# Minibinder substitutions against ATP synthase mitochondrial F1 complex assembly factor 2

The target was ATP synthase mitochondrial F1 complex assembly factor 2.

Target sequence: MHMTTLCNTALDNPTQRNKDQMITAALKFLETDTVCYRVDEPYGLVDLQKNEWDPVLQWTENRYNVTIGSSSSILGPEIPEATKDTLRQHLNSYNFWSLTGFEYVITQLKSVVLSLGIIDRHLSVEQAVLLSRLEEEYQIRCWGSVEWAHDYDTYELRARTAAGALFVHLTSESSTVKHKLMQD

Starting binder sequence: SEEERQRAALERIIEIFKKFLERVPPEEREARFERFMKVLPVIVRGMSASELERVAEALEREAQ

All structures and binding outcomes described here were predicted computationally, and none was measured.

## Step 1

The starting binder, the first reference, received three substitutions: phenylalanine 20 to arginine, arginine 32 to lysine and alanine 63 to serine. Phe20 in helix 1 had rested on target Leu170 and Thr171, while Arg32 in helix 2 grazed target residues 170–174 and Ala63 in helix 3 grazed target Phe167.

The variant was a far poorer predicted binder and could not be placed reliably on the target. Lost nonpolar packing may have contributed, but no substitution could be blamed individually.

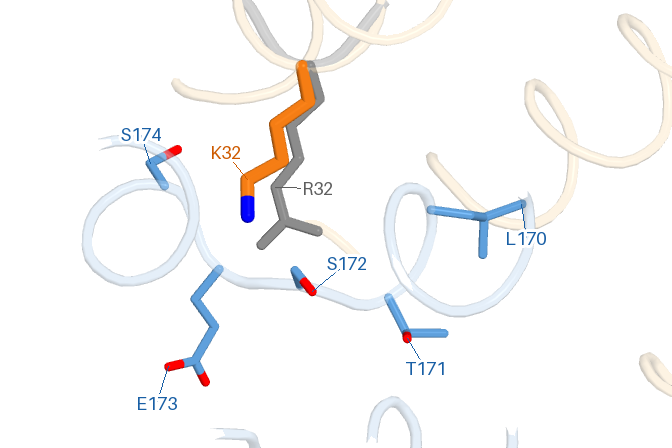
Arginine 32 (gray) to lysine (orange), overlaid on the reference pose, with target residues Leu170 through Ser174 in blue. Only one of the repeated predictions is pictured each time, with dashes for its possible hydrogen bonds; a bond that most other predictions lack is treated as absent in the text.

## Step 2

Valine 39, which lay in helix 2 against target His169, was changed to glutamate.

Predicted affinity fell sharply, and no dependable binding pose emerged. A carboxylate probably cost too much to bury where a small hydrophobic side chain had fitted.

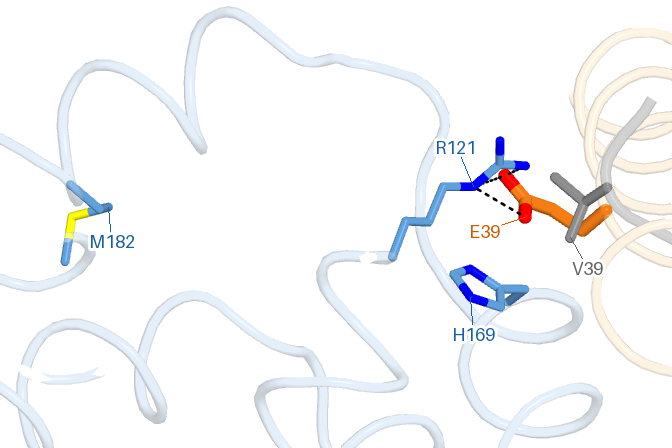
Valine 39 to glutamate, with target Arg121, His169 and Met182.

## Step 3

This step combined arginine 35 to threonine, arginine 54 to asparagine and glutamate 62 to methionine. Arg35 had hydrogen-bonded to the target backbone at His169 and Ser172 and leaned on Val177. Arg54 had formed a salt bridge with target Glu156, and Glu62 had touched target Phe167.

The combination was predicted to be severely damaging, leaving the binding mode uncertain. Losing both arginines' polar contacts was a plausible cause, although the three effects were not separated.

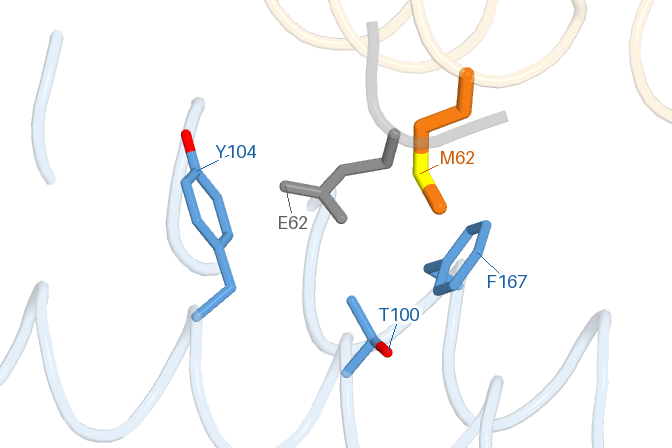
Glutamate 62 to methionine, overlaid on the reference pose, with target Thr100, Tyr104 and Phe167.

## Step 4

The substitutions were valine 42 to glutamate and glutamate 62 to tryptophan. Val42 in helix 2 had made no lasting target contact, and Glu62 in helix 3 had lain against target Phe167.

This variant ranked far higher and became the reference. Glu42 formed a salt bridge with target Arg121, and Trp62 covered target Tyr104, Ala163, Gly164 and Phe167. Binder Glu28 also reached target Ser174. The charge pair and the better match to an aromatic patch may both have helped.

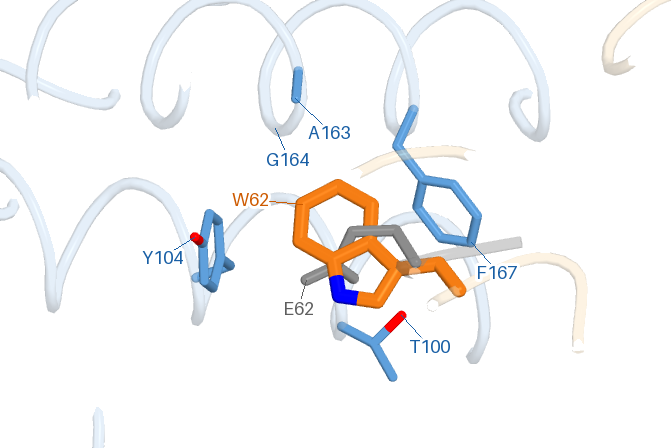
Glutamate 62 to tryptophan, with target Tyr104, Ala163, Gly164 and Phe167.

## Step 5

In helix 3, glutamate 51 was changed to arginine and arginine 54 to proline. Glu51 had touched target Tyr155 and paired with target Arg158, while Arg54 paired with target Glu156.

The pair was predicted to be strongly deleterious, and no reliable complex was obtained. Arg51 would have faced a like charge, and proline would have removed a salt bridge and probably distorted the helix.

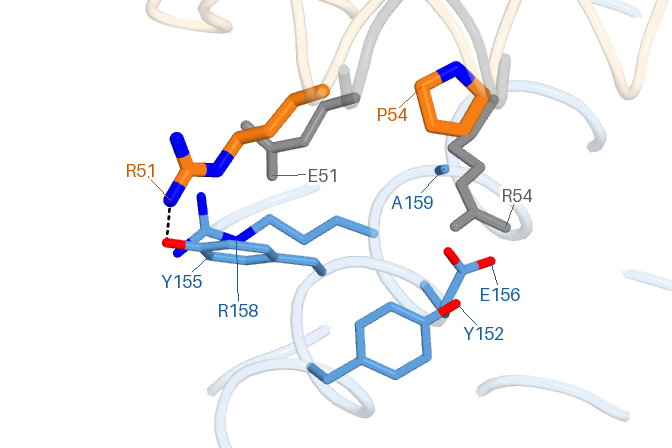
Glutamate 51 to arginine and arginine 54 to proline, with target Tyr155, Glu156 and Arg158.

## Step 6

Phenylalanine 17 in helix 1, which had pressed against target Leu170, was changed to alanine.

Predicted affinity rose, and the substitution was carried forward. Ala17 still met target Leu170, now joined by binder Leu21, and binder Phe20 gained target Trp97 and Phe167. The smaller side chain apparently let helix 1 settle closer, outweighing the loss of hydrogen bonds from binder Glu28 and Arg32 to the target backbone.

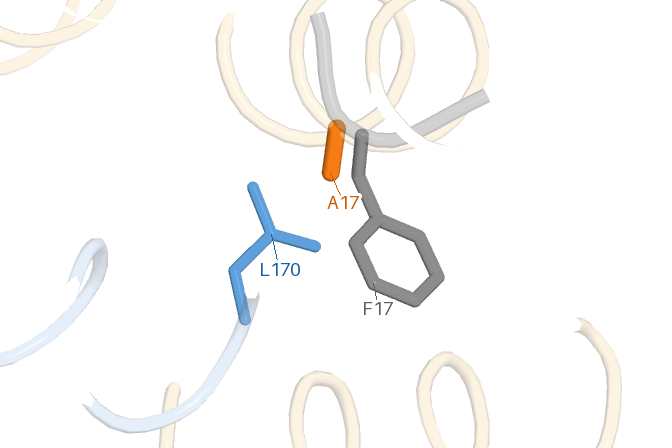
Phenylalanine 17 to alanine, with target Leu170.

## Step 7

Phenylalanine 20 to arginine was paired with glutamate 28 to aspartate. Phe20 had nestled among target Trp97, Phe167, Leu170 and Thr171, whereas Glu28 only skimmed target Glu173 and Ser174.

The changes were predicted to be neutral and were not kept. Arg20 retained only target Leu170, and Asp28 hydrogen-bonded to target Ser174, perhaps compensating. Arg20 was thus tolerable in this background, unlike the combination in step 1.

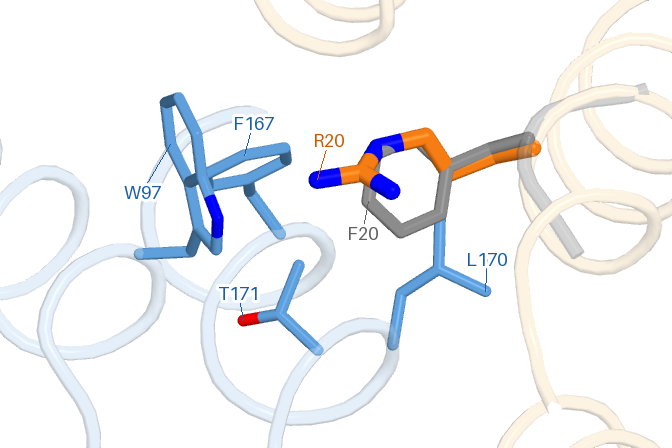
Phenylalanine 20 to arginine, with target Trp97, Phe167, Leu170 and Thr171.

## Step 8

Next came isoleucine 43 to valine and alanine 58 to tryptophan. Ile43 in helix 2 had covered target Ala162, Ala165 and Leu166, and Ala58 in helix 3 had just reached target Ala163.

The variant ranked level with the reference, which stayed. Val43 lost target Ala165, while Trp58 lay along target Arg160. Small losses and gains in packing may have cancelled.

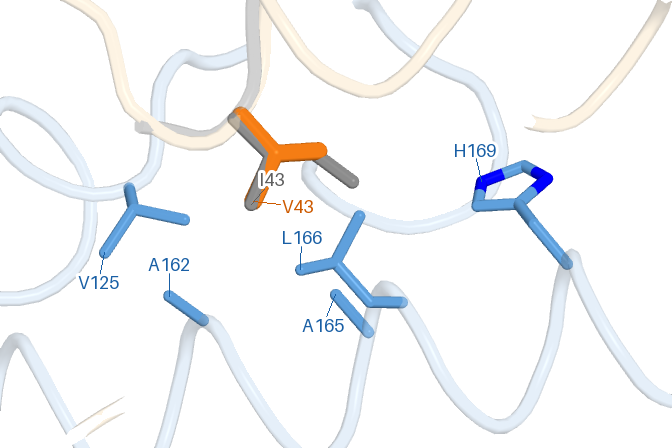
Isoleucine 43 to valine, with target Ala162, Ala165 and Leu166.

## Step 9

This step changed lysine 18 to arginine, serine 50 to lysine and tryptophan 62 to leucine. Neither Lys18 in helix 1 nor Ser50 in helix 3 had engaged the target consistently. Trp62 had spanned target Thr100, Gly101, Tyr104 and Phe167.

The result was a better predicted binder and became the reference. Lys50 lay against target Tyr155 and hydrogen-bonded to it through the backbone, Leu62 fitted against target Tyr104, Ala163 and Phe167, and Arg18 found no regular partner. Binder Val24 also reached target Trp97. Leucine may have suited the aromatic patch with less crowding, but its effect was not isolated.

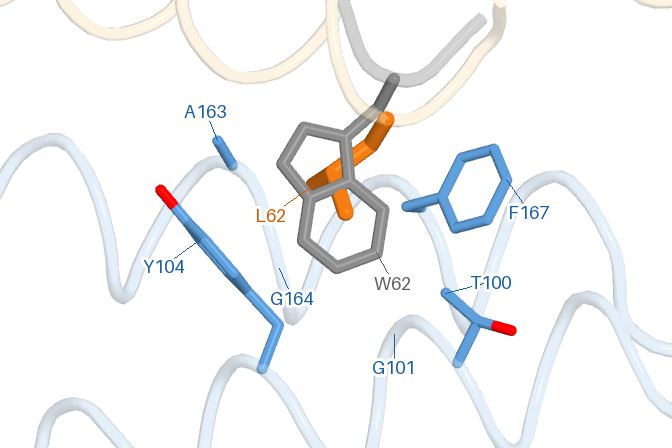
Tryptophan 62 to leucine, with target Tyr104, Ala163 and Phe167.

## Step 10

Lysine 38 to arginine accompanied lysine 50 to threonine. Lys38 in helix 2 had brushed target Asp184, and Lys50 had engaged target Tyr155.

Predicted affinity hardly moved, so the reference stood. Arg38 merely grazed target Met182, and Thr50 lost the tyrosine contact, which suggested that this contact was not essential to the gain in step 9.

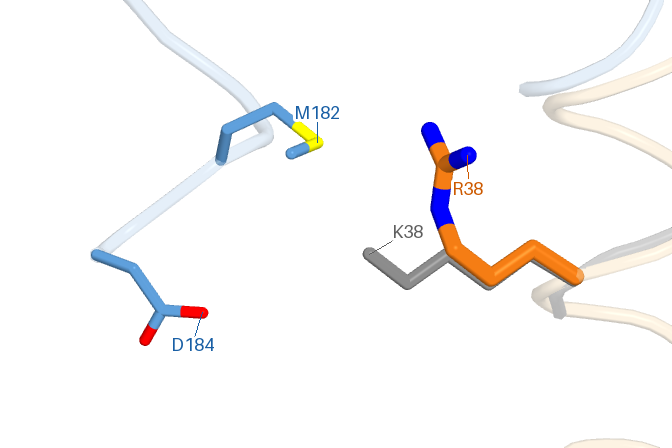
Lysine 38 to arginine, with target Met182 and Asp184.

## Step 11

The substitutions were alanine 31 to glutamine, arginine 54 to leucine and alanine 63 to phenylalanine. Ala31 in helix 2 had lightly touched target Ser174, as Ala63 had target Phe167. Arg54 had rested on target Tyr155 and paired with target Glu156.

The set was predicted to be tolerated, without benefit, and was dropped. Gln31 hydrogen-bonded to target Ser174, Leu54 met target Glu156 and Ala159, and Phe63 covered target Phe167, Leu170 and Thr171. These contacts possibly offset the lost salt bridge.

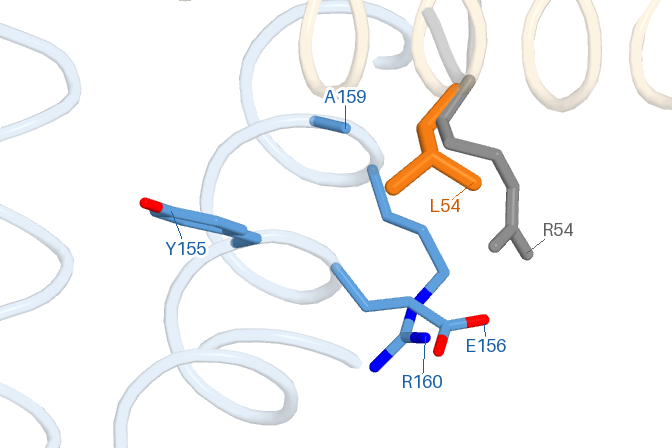
Arginine 54 to leucine, with target Tyr155, Glu156 and Ala159.

## Step 12

Alanine 17 was changed to arginine and glutamate 42 to lysine. Ala17 had sat against target Leu170, and Glu42 had formed the salt bridge with target Arg121.

The variant ranked lower than the reference. Arg17 still touched target Leu170, but Lys42 had no stable partner, and binder Phe20, Leu21 and Val24 lost packing. Charge reversal near target Arg121, renewed bulk at binder position 17, or both could have been responsible.

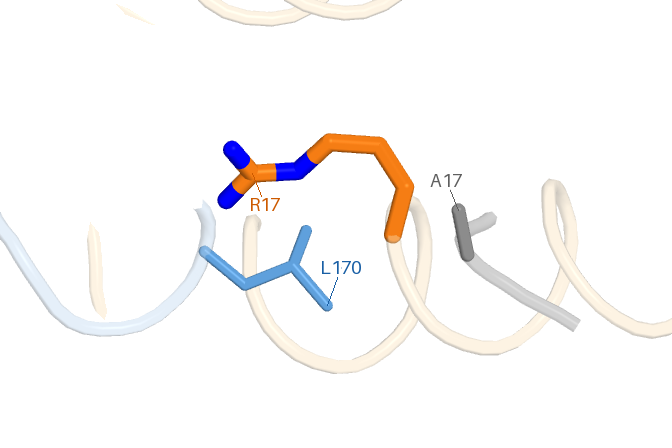
Alanine 17 to arginine, with target Leu170.

## Step 13

Alanine 17, next to target Leu170, was changed to valine on its own.

The substitution was predicted to be neutral, and alanine was retained. Val17 kept the same contact, while binder Arg32 gained polar contacts, including a salt bridge with target Glu173. Position 17 seemed to have room for a modest aliphatic side chain.

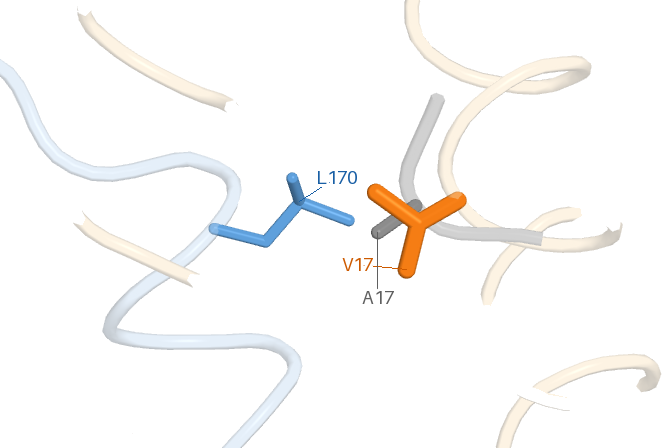
Alanine 17 to valine, with target Leu170.

## Step 14

Lysine 50 to threonine was combined with alanine 58 to serine. Lys50 had contacted target Tyr155, and Ala58 had skimmed target Tyr104 and Ala163.

The ranking was essentially unchanged, and the reference stayed. Thr50 again lost the tyrosine, and Ser58 made only glancing contacts. Both positions appeared peripheral.

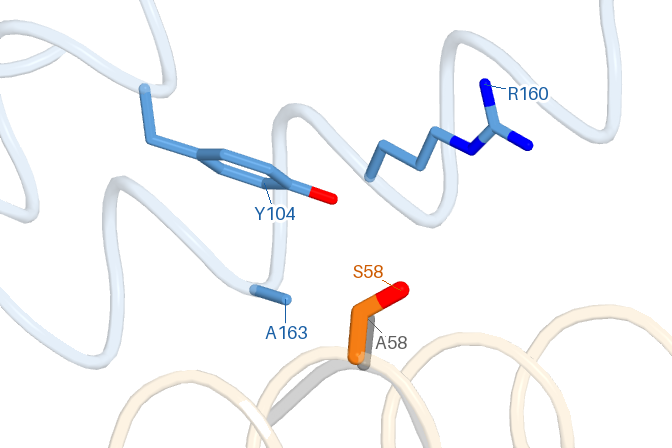
Alanine 58 to serine, with target Tyr104, Arg160 and Ala163.

## Step 15

This step changed glutamate 28 to lysine, arginine 35 to lysine and valine 55 to alanine. Glu28 had hydrogen-bonded to target Ser174. Arg35 had bonded to the target backbone at His169 and Ser172 and touched Val177, and Val55 in helix 3 had covered target Ala159 and Ala163.

Predicted affinity was about the same, and the changes were not adopted. Lys28 paired with target Glu173, as did binder Arg32. Lys35 hydrogen-bonded to target Ser172, and Ala55 kept only target Ala159. The new salt bridges may have balanced the reduced packing.

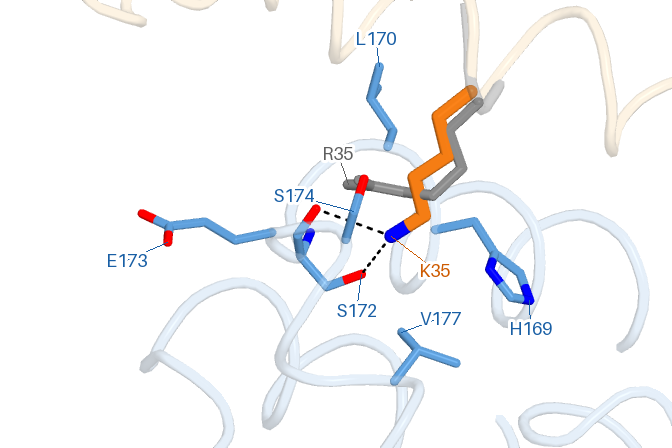
Arginine 35 to lysine, with target His169, Ser172 and Val177.

## The highest-ranked design

The variant from step 9 was the best overall and a far better predicted binder than the start. Its net substitutions were phenylalanine 17 to alanine, lysine 18 to arginine, valine 42 to glutamate, serine 50 to lysine and glutamate 62 to leucine.

Final sequence: SEEERQRAALERIIEIARKFLERVPPEEREARFERFMKVLPEIVRGMSAKELERVAEALERLAQ

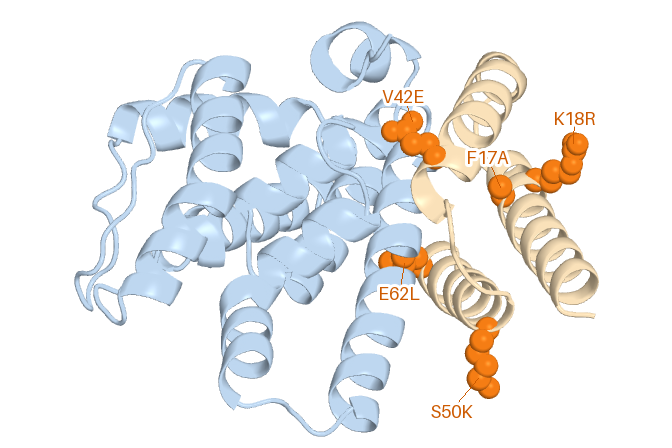
The final complex, with the target in pale blue, the binder in pale orange and side chains that differ from the start as orange spheres.

## What the predictions favored

The predictions favored a hydrophobic face along the target helix from Ala159 to Thr171, supplied by binder Phe20, Leu21, Phe36, Val39, Leu40, Ile43, Val55 and Leu59. Binder position 17 did best with alanine or valine against target Leu170. At position 62, tryptophan and then leucine featured in improved variants, facing target Tyr104 and Phe167.

Around this face, the preferred design matched charges: binder Glu42 with target Arg121, binder Glu51 with target Arg158, and binder Arg54 with target Glu156, although leucine at 54 was tolerated in one combination. Arginine or lysine at binder position 35 reached the target backbone at Ser172. Positions 38, 50 and 58 appeared permissive.

The clearest things to avoid in the binder were glutamate at 39 and a bulky ring at 17. Charge reversal at 42 or 51, proline at 54 and shortening both Arg35 and Arg54 were also disfavored, though only in combinations that left individual effects uncertain.